The target is the phytocyanin domain of Uclacyanin-3, a blue copper protein from Arabidopsis thaliana.

Target sequence: ATFKVGDISGWTSNLDYTVWLTGKTFRVGDTLEFVYGLSHSVSVVDKAGYDNCDSSGATQNFADGDTKIDLTTVGTMHFLCPTFGHCKNGMKLAVPVLA

The binder is an antibody Fv, starting from: VH: EVQLVESGGGLVQPGGSLRLSCAASGFTFSDAPMNWVRQAPGKGLEWVGEIRSKDNNYTTHYAESVKGRFTISRDDSKNSLYLQMNSLKTEDTAVYYCAREVDKYYDDDDDYGGLDPWGQGTTVTVSS VL: DIVMTQTPLSLSVTPGQPASISCKSSQSEFEYVLAKNLNWVLQKPGQSPQRLIYELSNRASGVPDRFSGSGSGTDFTLKISRVEAEDVGVYYCMQMFKKVTFGQGTKLEIK

Modelled complex:
């Protein structure tokens, strides 16, 4: 299945993504879609990067405004927007992925 | 006060190169993404490209019309934005503006979004 | 690229009368995100562009309340409730959702 991160509001600095995660189950083979304006981007980070809002070690970075990321590995995937102030004010997402 | 001042415009022949500068003051330059926008004589505004801050690894985006020929860079220690223009064409003739991308975390009042401020512009003429 | 189409391209208004400028987007998906990244820019004669409206409907600092922005879906409108002589210039809608694109501009003149 494809999950639109933030639903109609998309990937933005104005949402609580722990609320968006509520009631959703993610499995290998699902896809996350991030839709966002020019000021944002998507960085795939490890837990340390997620906790510290630090994208310097990111394994993938996207800034195309409509980013689709396949969930390929069991475990928790971590995402953030590296734009100054965004991650520290909640623009980050930790997605538990099941088999 | 927040200011942007462009310089480096001039007359250049087709196929030539030119480097524009934009000096910034009055804000924390290293936090803000920066944009170049141009306006051909008698025409409307056309976006040239953007460079993100260091937090986004200085990622750049370009309009298709300039991709591969123009390069945006910045030097945060000098509060300066640059536009390197190569393989210039007559259709690149324009006034070139730099503009700051605004976010609520760069500005401490309620005035968020869009491009603000814009510089006064510098004129590039590409002519034989 | 997202195309922004403005109408009219030229507008001549008696002072004190209202004005309305339309801007339509070619982007048919993600309309809520587009609207949150829709801006209006004013370029007065002989001047640099200046921010007028950001995030669809918010007036920039110093912009009089006779200016208002609105819209939904792909259709956006800038209204001036009572045009004054200082309002002359070219008005551009500008989207910042995917790259940055401008409408063609609407030249407002006083008659």
């Amino acid at each position: 299945a494809t999950f639109k991160v933030g639903d109609i509001s998309g990937w933005t600095s104005n949402l609580d993504y722990t609320v968006w995660l509520t009631g959703k189950t993610f499995r290998v083979g699902d896809t996350l879609e991030f839709v966002y304006g020019l000021s944002h981007s998507v960085s795939v980070v490890d837990k340390a990067g997620y906790d510290n809002c630090d994208s310097s070690g990111a394994t993938q970075n996207f800034a195309d405004g409509d980013t689709k990321i396949d969930l390929t590995t069991v475990g928790t995937m971590h995402f953030l927007c590296p734009t100054f102030g965004h991650c520290k004010n909640g623009m980050k997402l930790a997605v538990p992925v099941l088999a | 006060e927040v200011q942007l001042v462009e310089s480096g415009g001039g007359l250049v022949q087709p196929g030539g190169s030119l480097r524009l500068s934009c000096a910034a003051s009055g804000f924390t330059f290293s936090d803000a993404p920066m944009n170049w926008v141009r306006q051909a004589p008698g025409k409307g505004l056309e976006w040239v490209g953007e460079i993100r801050s260091k937090d986004n690894n200085y990622t750049t985006h370009y309009a298709e019309s300039v991709k591969g020929r123009f390069t945006i860079s910045r030097d945060d220690s000098k509060n300066s934005l640059y536009l390197q223009m190569n393989s210039l064409k007559t259709e690149d003739t324009a006034v070139y503006y730099c503009a700051r991308e605004v976010d609520k975390y760069y500005d401490d009042d309620d005035d968020y979004g869009g491009l603000d401020p814009w510089g006064q512009g510098t004129t590039v003429t590409v002519s034989s | 690229d997202i195309v922004m189409t403005q109408t009219p391209l030229s507008l001549s208004v008696t002072p004190g009368q209202p004005a309305s400028i339309s801007c339509k987007s070619s982007q048919s998906e993600f309309e809520y995100v587009l609207a949150k990244n829709l801006n209006w820019v004013l370029q007065k004669p002989g001047q640099s562009p200046q921010r007028l409206i950001y995030e669809l409907s918010n007036r920039a600092s110093g912009v009089p309340d006779r200016f208002s922005g609105s819209g939904s879906g792909t259709d956006f409108t800038l209204k001036i409730s009572r045009v004054e002589a200082e309002d002359v210039g070219v008005y551009y809608c500008m989207q910042m959702f995917k790259k940055v694109t401008f409408g063609q501009g609407t030249k407002l003149e006083i008659k």

The site is mostly loops, including Tyr36 to Ser41, Ala63 to Gly65 and Pro82 to Gly85, along with Val35 and Asp66 on strands and His86 in a helix. Binder residues are labeled heavy or light, and unlabeled residues are the target's. Numbering is sequential along each chain. All structures are modeled, so read every effect on binding as a prediction rather than a measurement.

## Variant 1: CDR-H2 and CDR-L1

If heavy Asn56→Phe + light Phe30→Tyr + light Val33→Trp is applied, predicted binding drops sharply. Originally, heavy Asn56 hydrogen-bonds to Ser41 and Thr83, and both light residues rest against Val35. The variant cannot be placed reliably on the target, so its contacts offer no explanation.

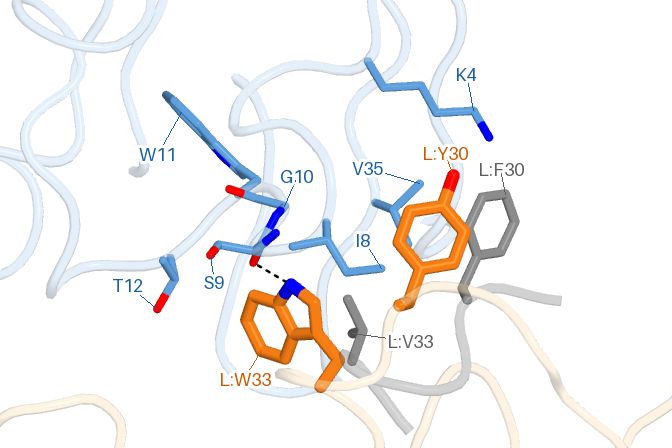
Light Val33→Trp and light Phe30→Tyr (old side chains gray, new orange), with target Lys4, Ile8 and Val35 in blue. The close-ups each come from a single predicted structure, whose polar contacts are dashed; only those that persist from model to model count as bonds in the text.

## Variant 2: CDR-H3

Here heavy Lys104→Pro + heavy Tyr105→Asp lowers predicted binding. The proline meets His86 but gives up the lysine's hydrogen bond to Asn14. The tyrosine lies across Phe84, Gly85, His86 and Asn89, whereas the aspartate finds no lasting partner. New hydrogen bonds farther along the loop apparently do not compensate.

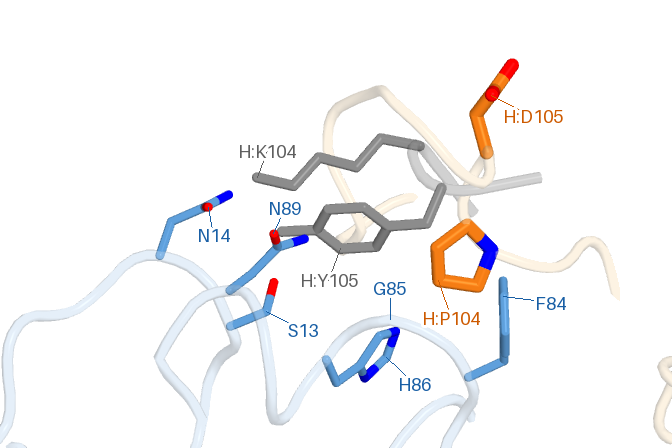
Heavy Lys104→Pro and heavy Tyr105→Asp, with target Asn14, Phe84 and His86.

## Variant 3: CDR-L1 and CDR-L3

The light Phe30→Val + light Met96→Ser variant is expected to lose affinity. Valine keeps Val35 but no longer reaches Glu33 or Asp66. Serine preserves the backbone hydrogen bond to Leu38 without the methionine's packing, and light Phe97 loses its own bond to Leu38. The smaller side chains probably leave this patch less well covered.

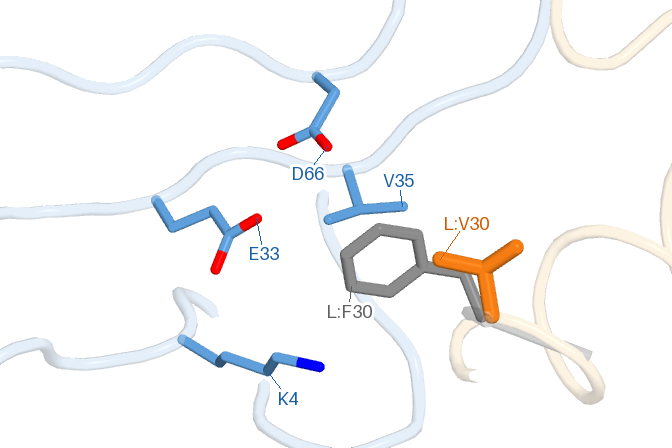
Light Phe30→Val, with target Glu33, Val35 and Asp66.

## Variant 4: CDR-H3 and CDR-L1

With heavy Tyr105→Asp + light Phe30→Tyr, the modeled hold on the target loosens. The aspartate touches Gly85 and hydrogen-bonds to Asn89 but leaves Phe84 and His86. Light Tyr30 gains a hydrogen bond to Glu33, yet the lost packing seems to outweigh the polar gains.

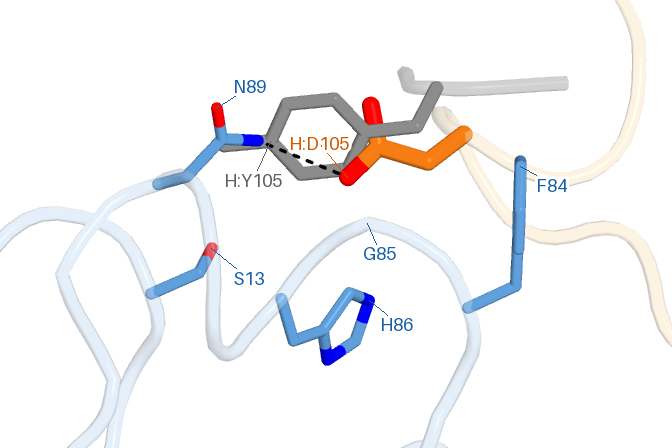
Heavy Tyr105→Asp, with target Phe84, His86 and Asn89.

## Variant 5: CDR-H2 and CDR-H3

For heavy Arg52→Ala + heavy Asp55→Ser + heavy Tyr105→Asp + heavy Tyr106→Asp, the computed verdict is strongly unfavorable. Alanine removes the arginine's hydrogen bonds to the Leu38 and His40 backbone, and heavy Asp105 only grazes Asn89. Heavy Ser55 bonds to the Pro82 backbone and heavy Asp106 meets Gly85, evidently too little in return.

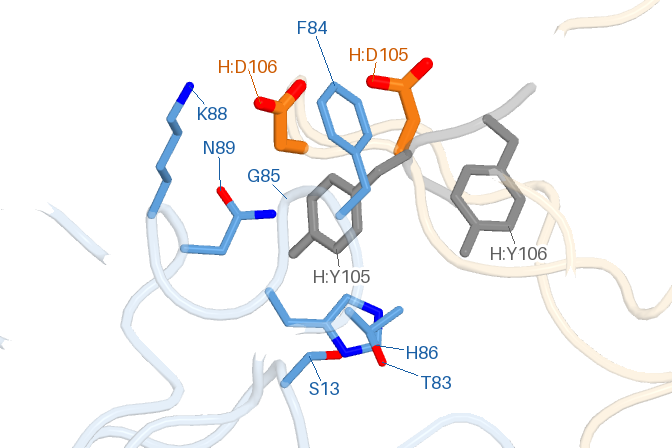
Heavy Tyr105→Asp and heavy Tyr106→Asp, with target Phe84, Gly85 and Asn89.

## Variant 6: CDR-H2, CDR-H3 and CDR-L1

If heavy Ser53→Gly + heavy Tyr105→Asp + light Phe30→Tyr is applied, binding is predicted to go down. Heavy position 53 has no stable contact either way, and light Tyr30 sits against Lys4 and Val35. Heavy Asp105 disengages and heavy Asp103 lets go of His86, which may account for the decline.

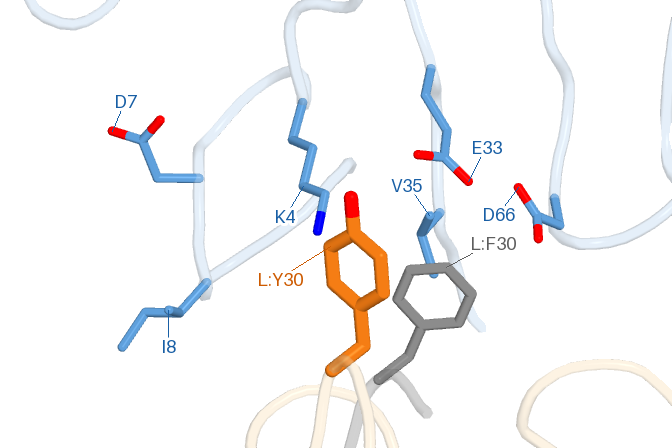
Light Phe30→Tyr, with target Lys4, Glu33 and Val35.

## Variant 7: CDR-H3 and CDR-L3

Here heavy Asp103→Thr + heavy Tyr105→Thr + light Met96→Leu + light Phe97→Tyr keeps predicted binding about steady. Both threonines still engage His86, heavy Thr103 through its backbone and heavy Thr105 by packing. Leucine reproduces the methionine's contacts with Leu38, and light Tyr97 adds a hydrogen bond to the Gly65 backbone. The starting design remains the best so far.

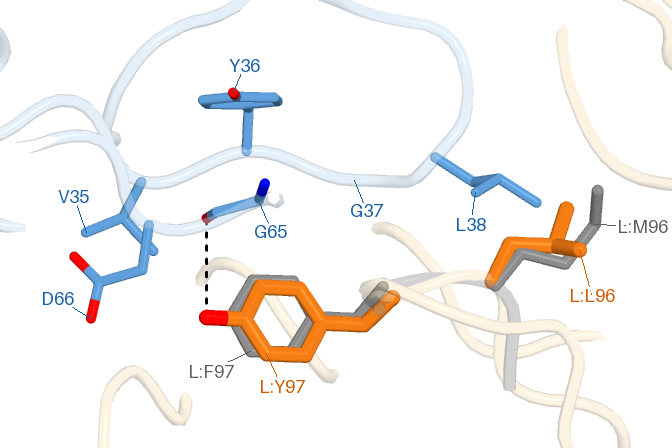
Light Met96→Leu and light Phe97→Tyr, with target Val35, Leu38 and Gly65.

## Variant 8: CDR-H2 and CDR-L1

The heavy Arg52→Ala + light Val33→Ile variant is predicted to lose affinity. Isoleucine keeps Tyr36 but slips off Val35. The arginine's bonds to the target backbone vanish again, and Leu38 also loses packing from heavy Glu50 and its bond to light Phe97. This suggests that a long hydrogen-bond donor at heavy position 52 helps seat the Leu38 loop.

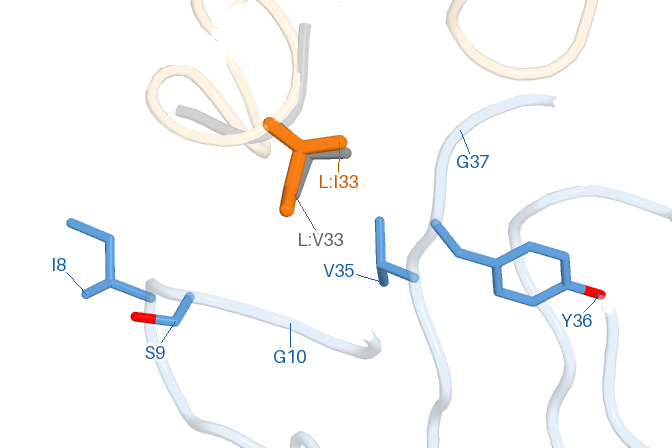
Light Val33→Ile, with target Val35 and Tyr36.

## Variant 9: CDR-H1 and CDR-L3

With heavy Asp31→Asn + light Lys99→Gly, the modeled hold tightens. Before and after, heavy position 31 leans on Phe84 and light position 99 just brushes Leu38, so the contacts do not explain the gain. Removing charges beside hydrophobic residues may ease their burial. Both changes are carried forward.

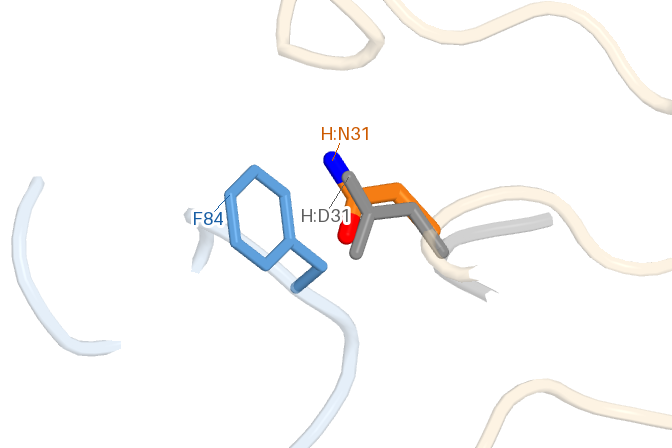
Heavy Asp31→Asn, with target Phe84.

## Variant 10: CDR-H1, CDR-H3 and CDR-L1

For heavy Asn31→Met + heavy Asn35→Ile + heavy Tyr105→Asn + light Val33→Ile, the predicted verdict against the best design so far is very unfavorable. The CDR-H1 contacts are unchanged, and light Ile33 trades Tyr36 for Ser9. Heavy Asn105 merely skims Phe84 and Asn89, giving up Gly85 and His86, while heavy Lys104 loses its bond to Asn14. A loosened CDR-H3 is a plausible cause.

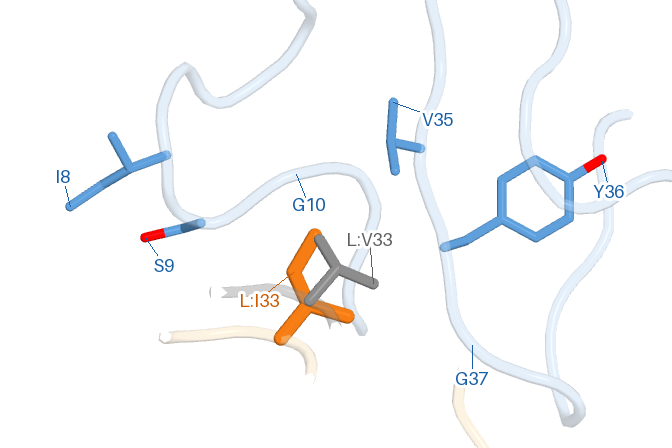
Light Val33→Ile, with target Ser9, Val35 and Tyr36.

## Variant 11: CDR-H2 and CDR-H3

If heavy Asp55→Tyr + heavy Asn56→His + heavy Asp103→Thr is applied, computed binding goes down. Tyrosine stays on Phe84, histidine retains the bonds to Ser41 and Thr83, and threonine bonds to His86 through its backbone. The cost may be indirect, since heavy Lys104 loses Asn14 and heavy Tyr105 lifts off Gly85 and His86.

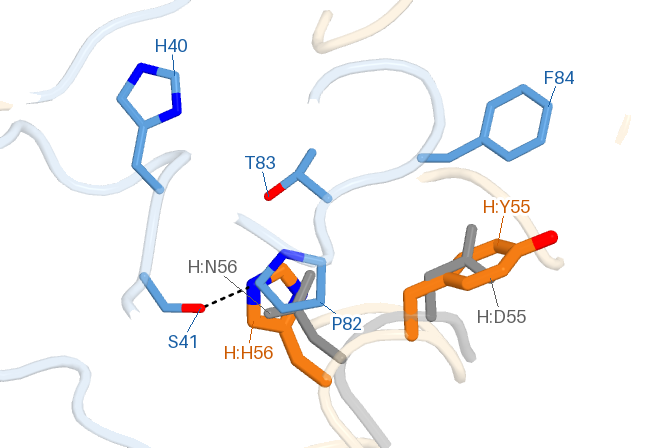
Heavy Asp55→Tyr and heavy Asn56→His, with target Ser41, Thr83 and Phe84.

## Variant 12: CDR-H3, CDR-L1 and CDR-L3

Here heavy Tyr105→Phe + heavy Asp110→Gly + light Phe30→His + light Val100→Ile slightly raises predicted binding. Heavy Phe105 adds Phe84 to the tyrosine's contacts, and light Ile100 settles against Leu38, which valine hardly reaches. Light His30 keeps Val35 and hydrogen-bonds to Asp66, although light Glu29 now lies near that like charge. Heavy position 110 makes no lasting contact either way. All the changes are carried forward.

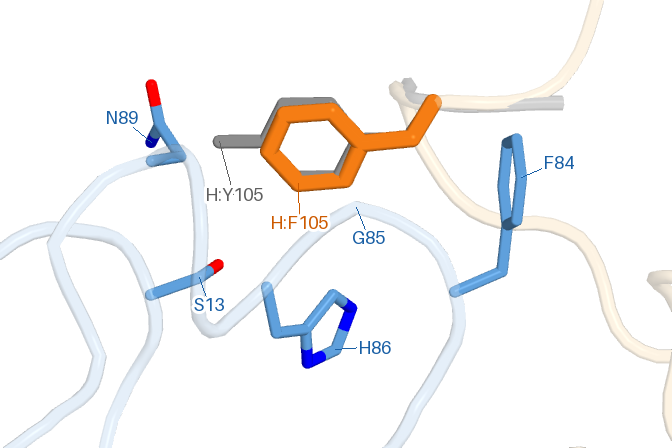
Heavy Tyr105→Phe, with target Phe84, Gly85 and His86.

## Variant 13: The heavy CDRs

The heavy Pro33→Phe + heavy Arg52→Lys + heavy Tyr112→Ser variant is expected to gain affinity. Phenylalanine covers Ser39 and Thr83, where proline has no stable contact. Lysine keeps the bond to the Leu38 backbone but drops those to Ser39, His40 and Thr83, and heavy position 112 stays unengaged. The new ring may drive the gain, though no variant isolates it. This becomes the best design so far.

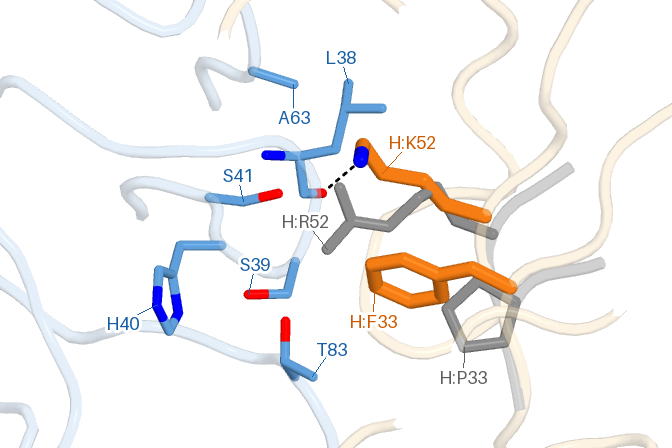
Heavy Pro33→Phe and heavy Arg52→Lys, with target Leu38, Ser39 and Thr83.

## Variant 14: CDR-H2 and CDR-L1

With heavy Asp55→Ser + light Val33→Ile, the predicted hold is essentially unchanged. The new serine hydrogen-bonds to target Ser55 and the Pro82 backbone, which the aspartate only brushes. Isoleucine meets Val35 and Tyr36 as valine does. The added bonds may simply replace bonds to water, and neither change is kept.

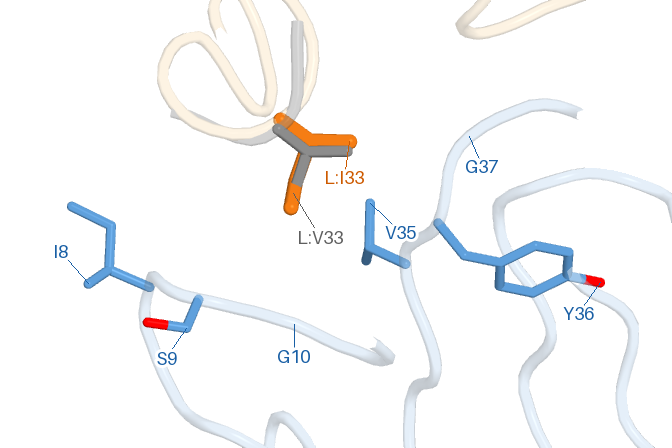
Light Val33→Ile, with target Ile8, Val35 and Tyr36.

## The final design and what the target wants

The best design overall is variant 13, which includes the changes from variants 9 and 12 and is predicted to bind far better than the start, with a confidently modeled interface.

Final sequence: VH: EVQLVESGGGLVQPGGSLRLSCAASGFTFSNAFMNWVRQAPGKGLEWVGEIKSKDNNYTTHYAESVKGRFTISRDDSKNSLYLQMNSLKTEDTAVYYCAREVDKFYDDDGDSGGLDPWGQGTTVTVSS VL: DIVMTQTPLSLSVTPGQPASISCKSSQSEHEYVLAKNLNWVLQKPGQSPQRLIYELSNRASGVPDRFSGSGSGTDFTLKISRVEAEDVGVYYCMQMFKGITFGQGTKLEIK

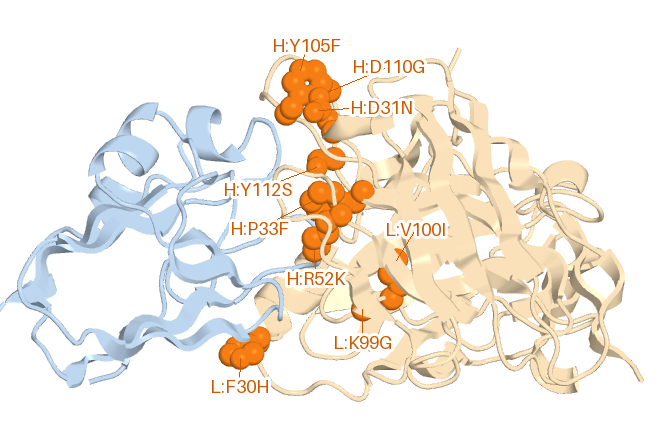
The final complex, with the target pale blue, the binder pale orange and side chains that differ from the start as orange spheres.

Every variant combines changes, so preferences at single positions are inferences. Around Leu38 and Ser39, the predictions favor lysine or arginine at heavy position 52, an aromatic ring at heavy 33, isoleucine at light 100 and a backbone hydrogen bond from light 96. Uncharged residues suit heavy 31 and light 99.

Along Thr83 to His86, they favor a side chain that packs well at heavy 105: phenylalanine or tyrosine, with threonine tolerated in one combination. Heavy Asn56, heavy Asp103 and heavy Lys104 supply the surrounding hydrogen bonds. Over Val35, they favor rings at light 30 and light 97, with valine or isoleucine at light 33.

The predictions argue against aspartate or asparagine at heavy 105, alanine at heavy 52, shrinking light 30 and light 96 together, and placing bulky aromatics at heavy 56 and light 33 together.